Interviewer: The target is chicken brain-derived neurotrophic factor (BDNF): HSDPARRGELSVCDSTSEWVTAAEKKTAVDMSGATVTVLEKVPVPKGQLKQYFYETKCNPKGYTKEGCRGIDKRHWNSQCRTTQSYVRALTMDNKKRVGWRFIRIDTSCVCTLTIKRGR

The starting minibinder is: MLILVAIKKGVTVTLIDNDKEPIIQKDIVKDKDGNEIEMAPIMLVFEKPASPEEIRETKEYLKKQILADI

Modelled complex:
């Protein structure tokens, strides 16, 4: 998604996606609002698995200053917003207890519209 | 090889073997108040190709571990 002109089409909001390891993420916020440490490896009987997250967020270098593409600015205010989803992850709390917890990750970039006042 | 393991509503694991592109499939669940919550799949990666038996054992183990407090 790094070259929209090659596709011959334009998104309403530009986004970027990347694989993020636990080492890069380090911490996250769980469903209760607590900060937890994200573990890199998940032990399994015959070894271990590596924990990855596929994150998608709004591209900060694109159109973010000007709002969403294709919107009639005379009638609408628009903004591209990164949205989040919960994901199950192996984590550690501040008391060193390891557990599977829901954490928030960035998973999309969506256009939010507000009609301009006086219309 | 991508292996989608649906463990429970709102908890899906994608086991990734080798360099295959992941399938990102989100699930919508409701909380106790009826609010919709978007759930993303967890991505767990075998660092080396896994045998069918290792995959099967890993799936069974993860079901137990991931559901322990759900």
């Amino acid at each position: 998604h790094s070259d929209p002109a090659r596709r011959g089409e334009l998104s309403v909001c530009d986004s970027t996606s990347e694989w993020v390891t636990a080492a890069e993420k380090k911490t996250a916020v769980d469903m209760s609002g607590a900060t937890v440490t994200v573990l890199e490896k998940v032990p399994v009987p015959k070894g271990q698995l590596k924990q990855y997250f596929y994150e998608t967020k709004c591209n900060p270098k694109g159109y973010t200053k000007e709002g969403c593409r294709g919107i009639d600015k005379r009638h609408w205010n628009s903004q591209c917003r990164t949205t989040q989803s919960y994901v199950r992850a192996l984590t550690m709390d501040n008391k060193k207890r390891v557990g599977w917890r829901f954490i928030r990750i960035d998973t999309s970039c969506v256009c939010t519209l507000t009609i301009k006042r006086g219309r | 090889m991508l292996i989608l393991v649906a463990i429970k509503k709102g908890v899906t694991v994608t086991l990734i073997d080798n360099d295959k592109e992941p399938i990102i499939q989100k699930d919508i669940v409701k909380d106790k108040d009826g609010n919709e919550i978007e759930m993303a799949p967890i991505m767990l990666v075998f660092e080396k190709p896994a045998s069918p038996e290792e995959i099967r054992e890993t799936k069974e183990y993860l079901k137990k571990q991931i559901l322990a407090d759900i």

Designer: All structures, and all verdicts on stronger, weaker or unchanged binding, are computed rather than measured.

Interviewer: The first mutation is I28K, at a binder strand position with no steady target contact. What happens?

Designer: Predicted binding is about the same, so the starting design remains the running best. The lysine also makes no lasting contact, which probably explains the tolerance.

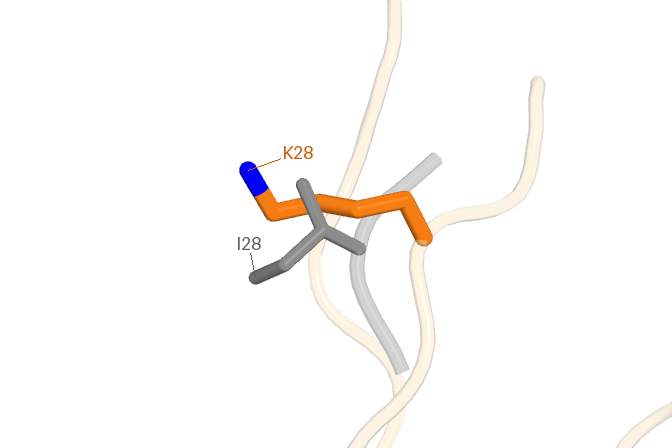
Binder mutation I28K, with the old side chain gray and the new one orange; target residues, blue in close-ups, are too distant to appear here. Each close-up shows one of several predicted models, with close polar atoms joined by dashes; a bond that most other predictions lack is treated as absent in the text.

Interviewer: What about L62V with D69Y? The binder's helical L62 grazes target V42, V44 and L49, and its loop residue D69 forms a salt bridge with target R88.

Designer: The modelled interaction gets stronger, and both mutations are carried forward. V62 has no steady target contact, while Y69 only brushes target R88 and F102. Those contacts don't explain the gain, and this variant alone cannot assign it to either mutation.

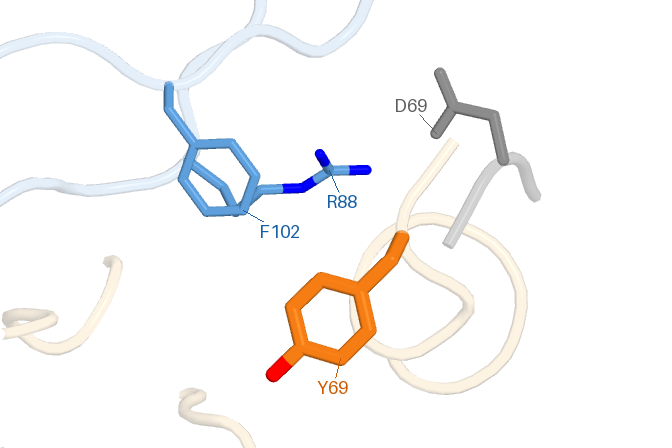
D69Y beside target R88 and F102, with the old binder laid onto the new pose.

Interviewer: Binder A40, in a loop, shares a backbone hydrogen bond with target Y86 and rests against V87. How does A40Y fare?

Designer: Predicted binding is far weaker, so alanine stays. The tyrosine keeps those contacts, reaches target I105 and T107, and hydrogen-bonds to the backbone of Y54. However, binder M1 and I3 lose target W19, and binder I24 loses target Y54. The large ring may be accommodated at the expense of packing elsewhere.

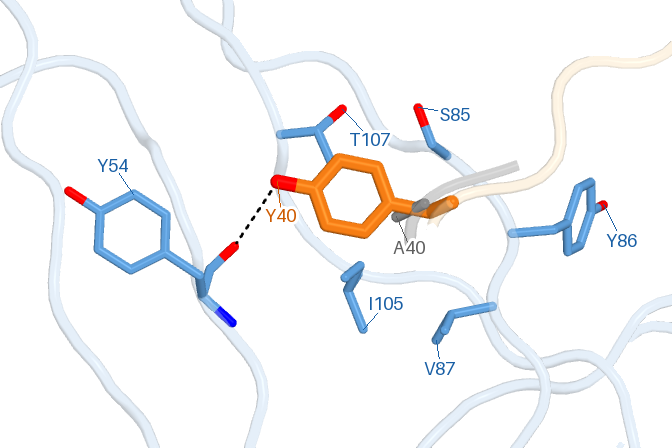
A40Y among target Y54, Y86, V87, I105 and T107.

Interviewer: And A40P together with I42G, where the binder's strand residue I42 lies against target R88?

Designer: The pair is predicted to weaken binding greatly and is dropped. The pose shifts: P40 meets target W19 instead of Y86, and G42 skims target Y52 and F53. Proline lacks a backbone hydrogen-bond donor and glycine tends to loosen strands, so either could be responsible.

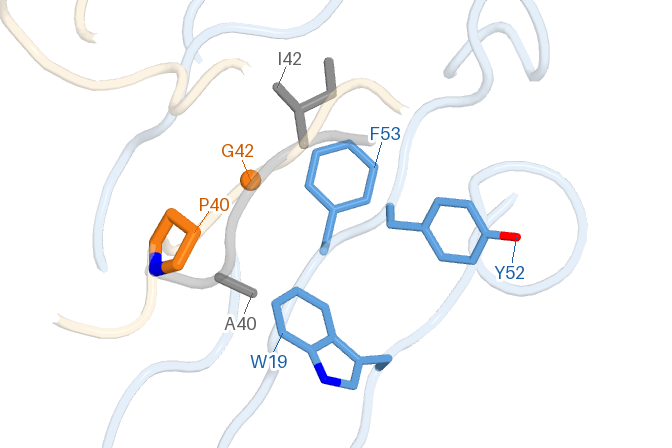
A40P and I42G near target W19, Y52 and F53, with the old binder laid onto the new pose.

Interviewer: What does A40I do at that same spot beside target Y86 and V87?

Designer: It makes the modelled interaction weaker, so A40 remains. Isoleucine preserves the backbone bond and adds target I105, but binder M1 loses target W19 and binder K26 loses packing against target T107. As with tyrosine, extra bulk here seems to disturb the wider fit.

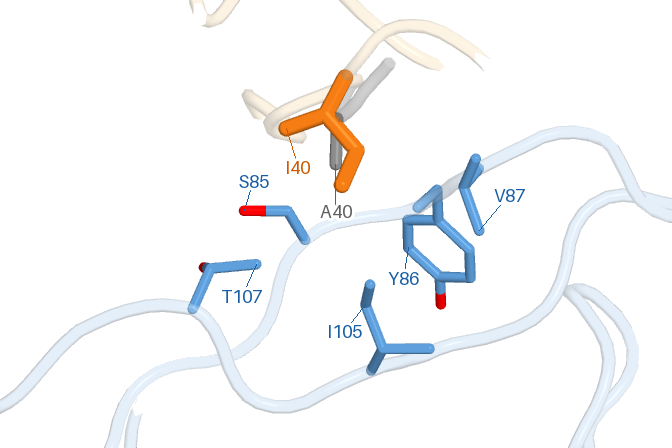
A40I with target S85, Y86, V87, I105 and T107.

Interviewer: Binder I7, in the first strand, has no consistent target partner. What comes of I7S?

Designer: Predicted binding is stronger, and this variant becomes the running best. Serine doesn't engage the target either, so the contacts leave the improvement unexplained.

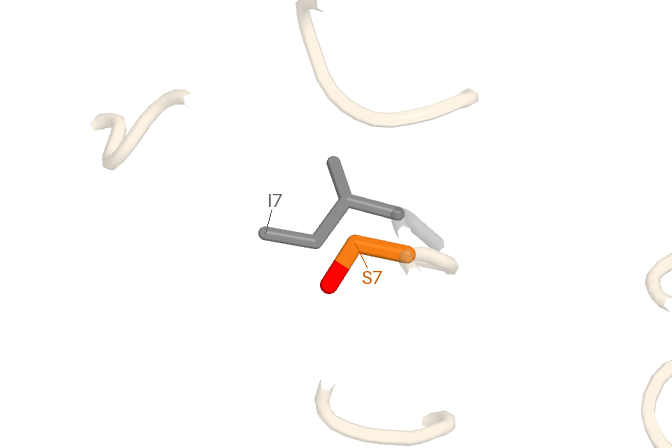
I7S, with no target residue near enough to draw.

Interviewer: The binder's loop residue E47 makes a salt bridge with target K41 and touches K50. How about E47Y?

Designer: That is predicted to weaken binding, and it isn't kept. Tyrosine spreads over target K41, Q48, L49 and K50, but the salt bridge is gone. Beside these lysines, negative charge is probably worth more than added surface.

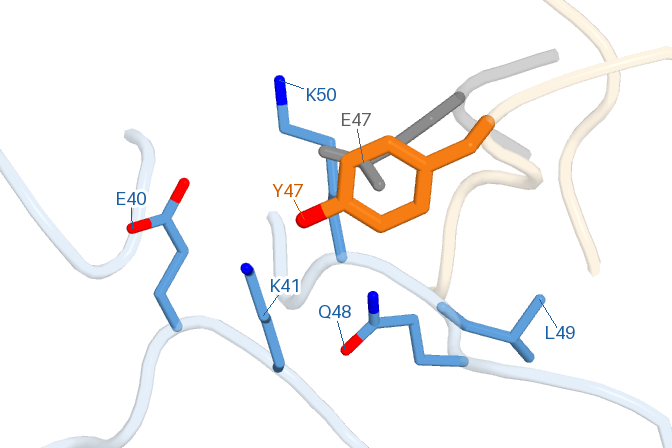
E47Y with target E40, K41, Q48, L49 and K50.

Interviewer: In the binder's helix, I66 leans on target W100. What follows from I66F?

Designer: Predicted binding hardly changes, so the running best keeps isoleucine. Phenylalanine lies against target R88 instead, while binder I42 picks up target W100. The rearranged contacts may simply balance out.

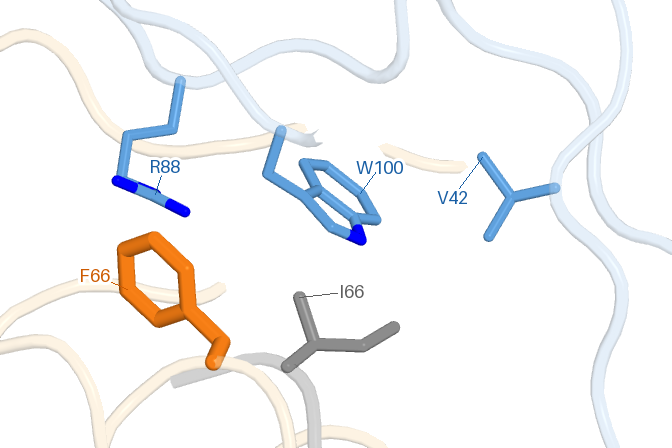
I66F near target V42, R88 and W100.

Interviewer: Binder M39 sits on a strand, against target F102. What does M39F give?

Designer: Weaker predicted binding, so methionine stays. The ring touches target M31, Y86 and F102, yet binder M1 and I3 come away from target W19. A rigid ring may fit the whole interface less well than flexible methionine, despite its added local contacts.

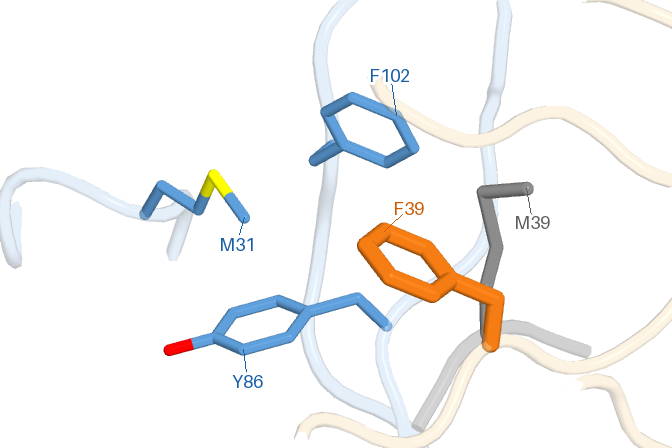
M39F with target M31, Y86 and F102.

Interviewer: On another binder strand, L44 nestles against target V42, L49 and Q51. What about L44A?

Designer: The modelled interaction gets weaker, and leucine is retained. Alanine reaches only target L49, suggesting that this largely nonpolar patch needs a longer side chain to cover it.

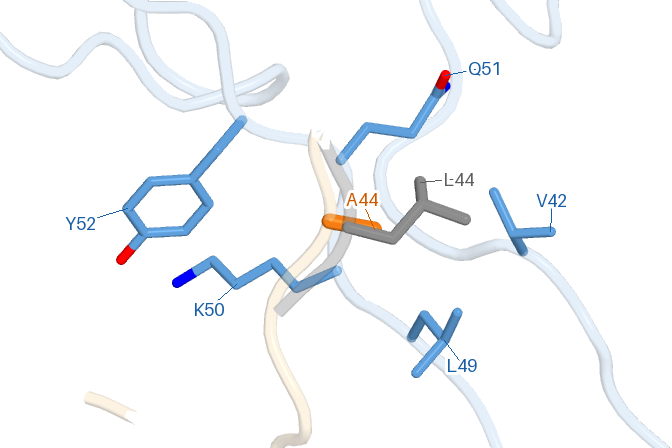
L44A with target V42, L49, K50, Q51 and Y52.

Interviewer: Returning to binder E47, paired with target K41 and touching K50, how does E47W do?

Designer: Predicted binding is weaker, so glutamate stays. Tryptophan contacts target K41, Q48 and K50 and hydrogen-bonds to the Q48 backbone. Both aromatic replacements give up the salt bridge, which supports the idea that charge matters here.

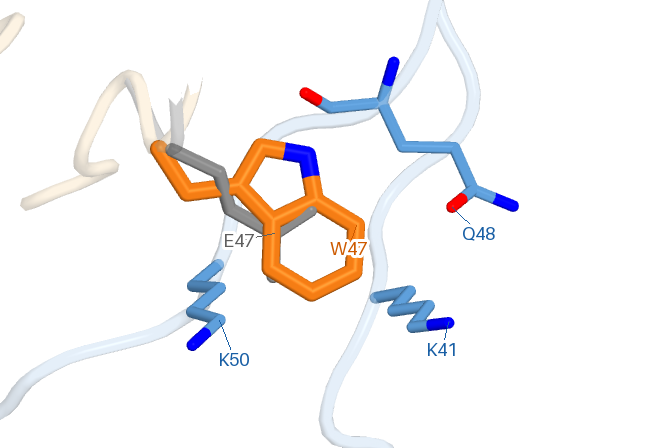
E47W beside target K41, Q48 and K50.

Interviewer: Binder L4, in the first strand, makes only glancing contact with target L49. What is the result of L4Q?

Designer: The modelled interaction gets far weaker, and the mutation is discarded. Glutamine has no steady target contact, and nearby binder M1 and I3 lose their hold on target W19. Leucine may support the binder's own fold and position this strand, a job a polar side chain could do poorly.

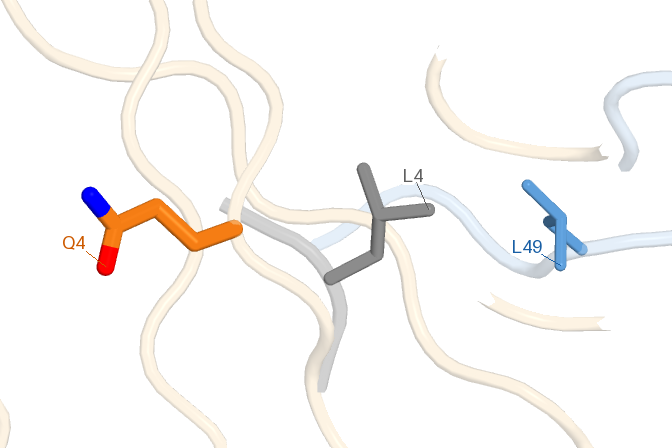
L4Q near target L49.

Interviewer: Consider K26T with Y61F. The binder's loop residue K26 touches and hydrogen-bonds to target T107, while its helical Y61 rests on target V44 and P45.

Designer: Predicted binding is essentially unchanged, and neither mutation is adopted. T26 just grazes target S85, while F61 keeps the tyrosine's partners. That packing therefore seems to depend on the ring more than on its hydroxyl.

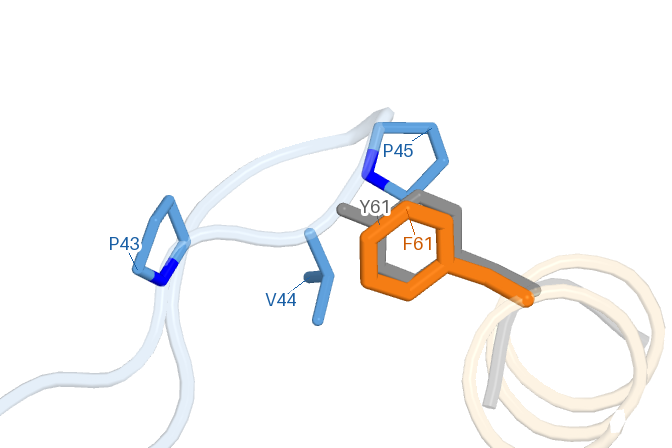
Y61F beside target P43, V44 and P45.

Interviewer: At the binder's N terminus, M1 contacts target W19 and Y52. What does M1T do?

Designer: It leaves the modelled interaction about as strong, and the running best stands. Threonine has no steady target contact, but binder I16 and M43 now meet target Y52, possibly compensating. So the loss of M1 contacts probably doesn't, by itself, explain the earlier setbacks.

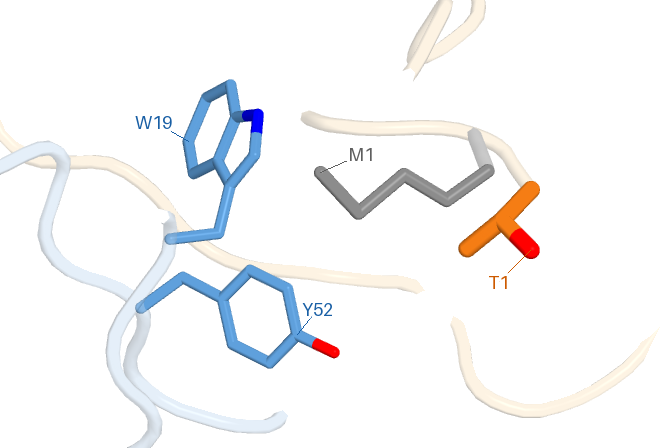
M1T with target W19 and Y52.

Interviewer: At the binder's other end, I70 touches target R88. What about I70E?

Designer: Predicted binding holds level, so I70 stays. Glutamate lies against target R88 and F102 without forming a salt bridge. Placing opposite charges close together evidently doesn't ensure that they pair.

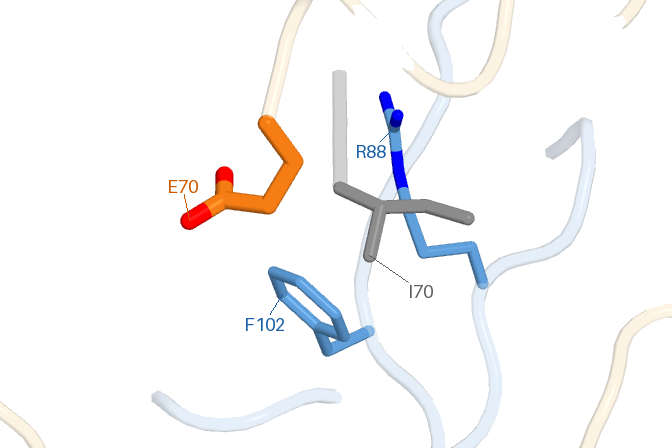
I70E beside target R88 and F102.

Interviewer: Back at binder I66, the helix residue against target W100, how does I66W turn out?

Designer: There is little change in predicted binding, and it isn't carried forward. Tryptophan finds no steady target partner, although binder M39 gains target Y86 and R88. Together with I66F, this suggests that the isoleucine's contact is replaceable.

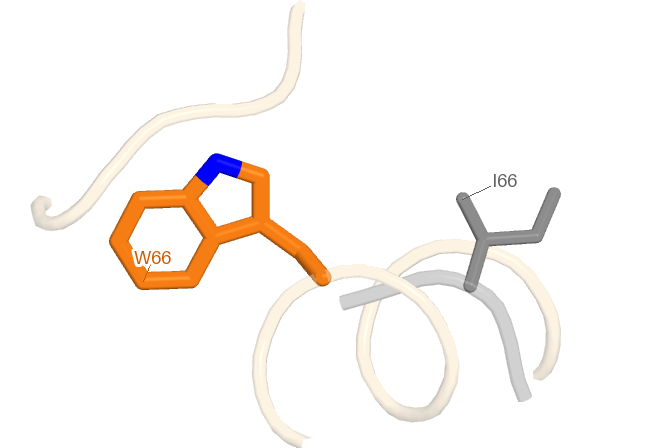
I66W, with the old binder laid onto the new pose and no target residue close enough to show.

Interviewer: In the running best, binder Y69 now touches target W100 and makes a backbone hydrogen bond to target R88. What happens with the reversal, Y69D?

Designer: It is predicted to strengthen binding slightly, giving a new running best. Aspartate restores the salt bridge with target R88, a plausible source of the small gain. It also suggests that L62V drove the earlier paired improvement, though I7S has since changed the background.

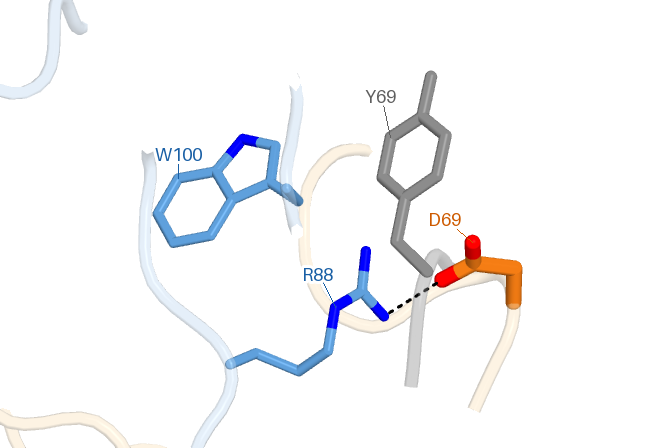
Y69D with target R88 and W100.

Interviewer: And K20N with V62L? The binder's loop residue K20 lightly brushes target W19, and its helical V62 has no lasting target contact.

Designer: Predicted binding is much weaker, so neither is kept. N20 has no steady target partner, and L62 only skims target L49. Elsewhere, binder M1, E21 and D31 lose target W19, Y54 and M31, respectively. The result fits a preference for valine at position 62, but K20N could also be responsible.

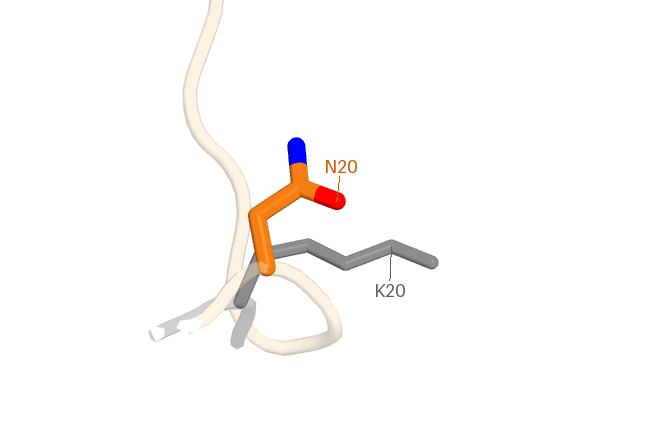
K20N, with no target residue within drawing range.

Interviewer: Which design is best overall?

Designer: The one carrying I7S and L62V, with position 69 back at its original aspartate. Its predicted binding is far stronger than the starting design's, and its interface is modelled with confidence. Its sequence is: MLILVASKKGVTVTLIDNDKEPIIQKDIVKDKDGNEIEMAPIMLVFEKPASPEEIRETKEYVKKQILADI

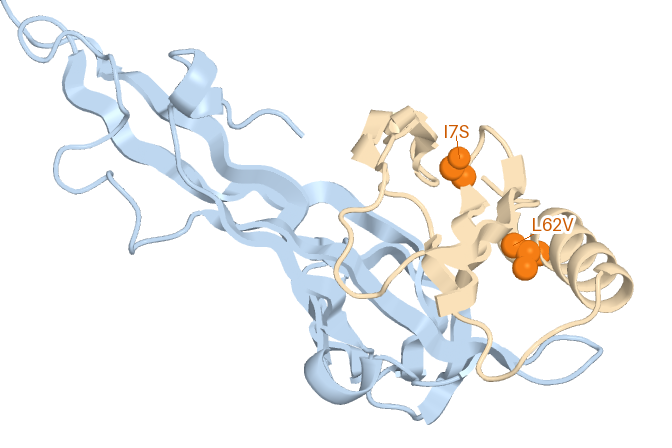
The whole final complex, with the target pale blue, the binder pale orange, and the side chains changed by I7S and L62V as orange spheres.

Interviewer: What does this target want from a binder?

Designer: The predictions favor an interface built on backbone pairing: binder E38 and A40 with target Y86, binder M43 with target Y52, and binder V45 with target K50. Around that, they favor a small alanine at binder position 40, leucine at 44 against target L49 and Q51, and methionine over phenylalanine at 39 against target F102. An aromatic ring at 61 covers target V44 and P45. Acidic side chains are preferred at binder 47, facing target K41, and more mildly at 69, facing target R88.

Positions with little direct contact matter too. The predictions favor binder L4, S7 and probably V62, perhaps through effects on the fold, while positions 1, 28, 66 and 70 tolerate the replacements tried. They argue against bulk at 40, combining proline there with glycine at 42, trimming 44 to alanine, putting glutamine at 4, and trading the charge at 47 for an aromatic ring.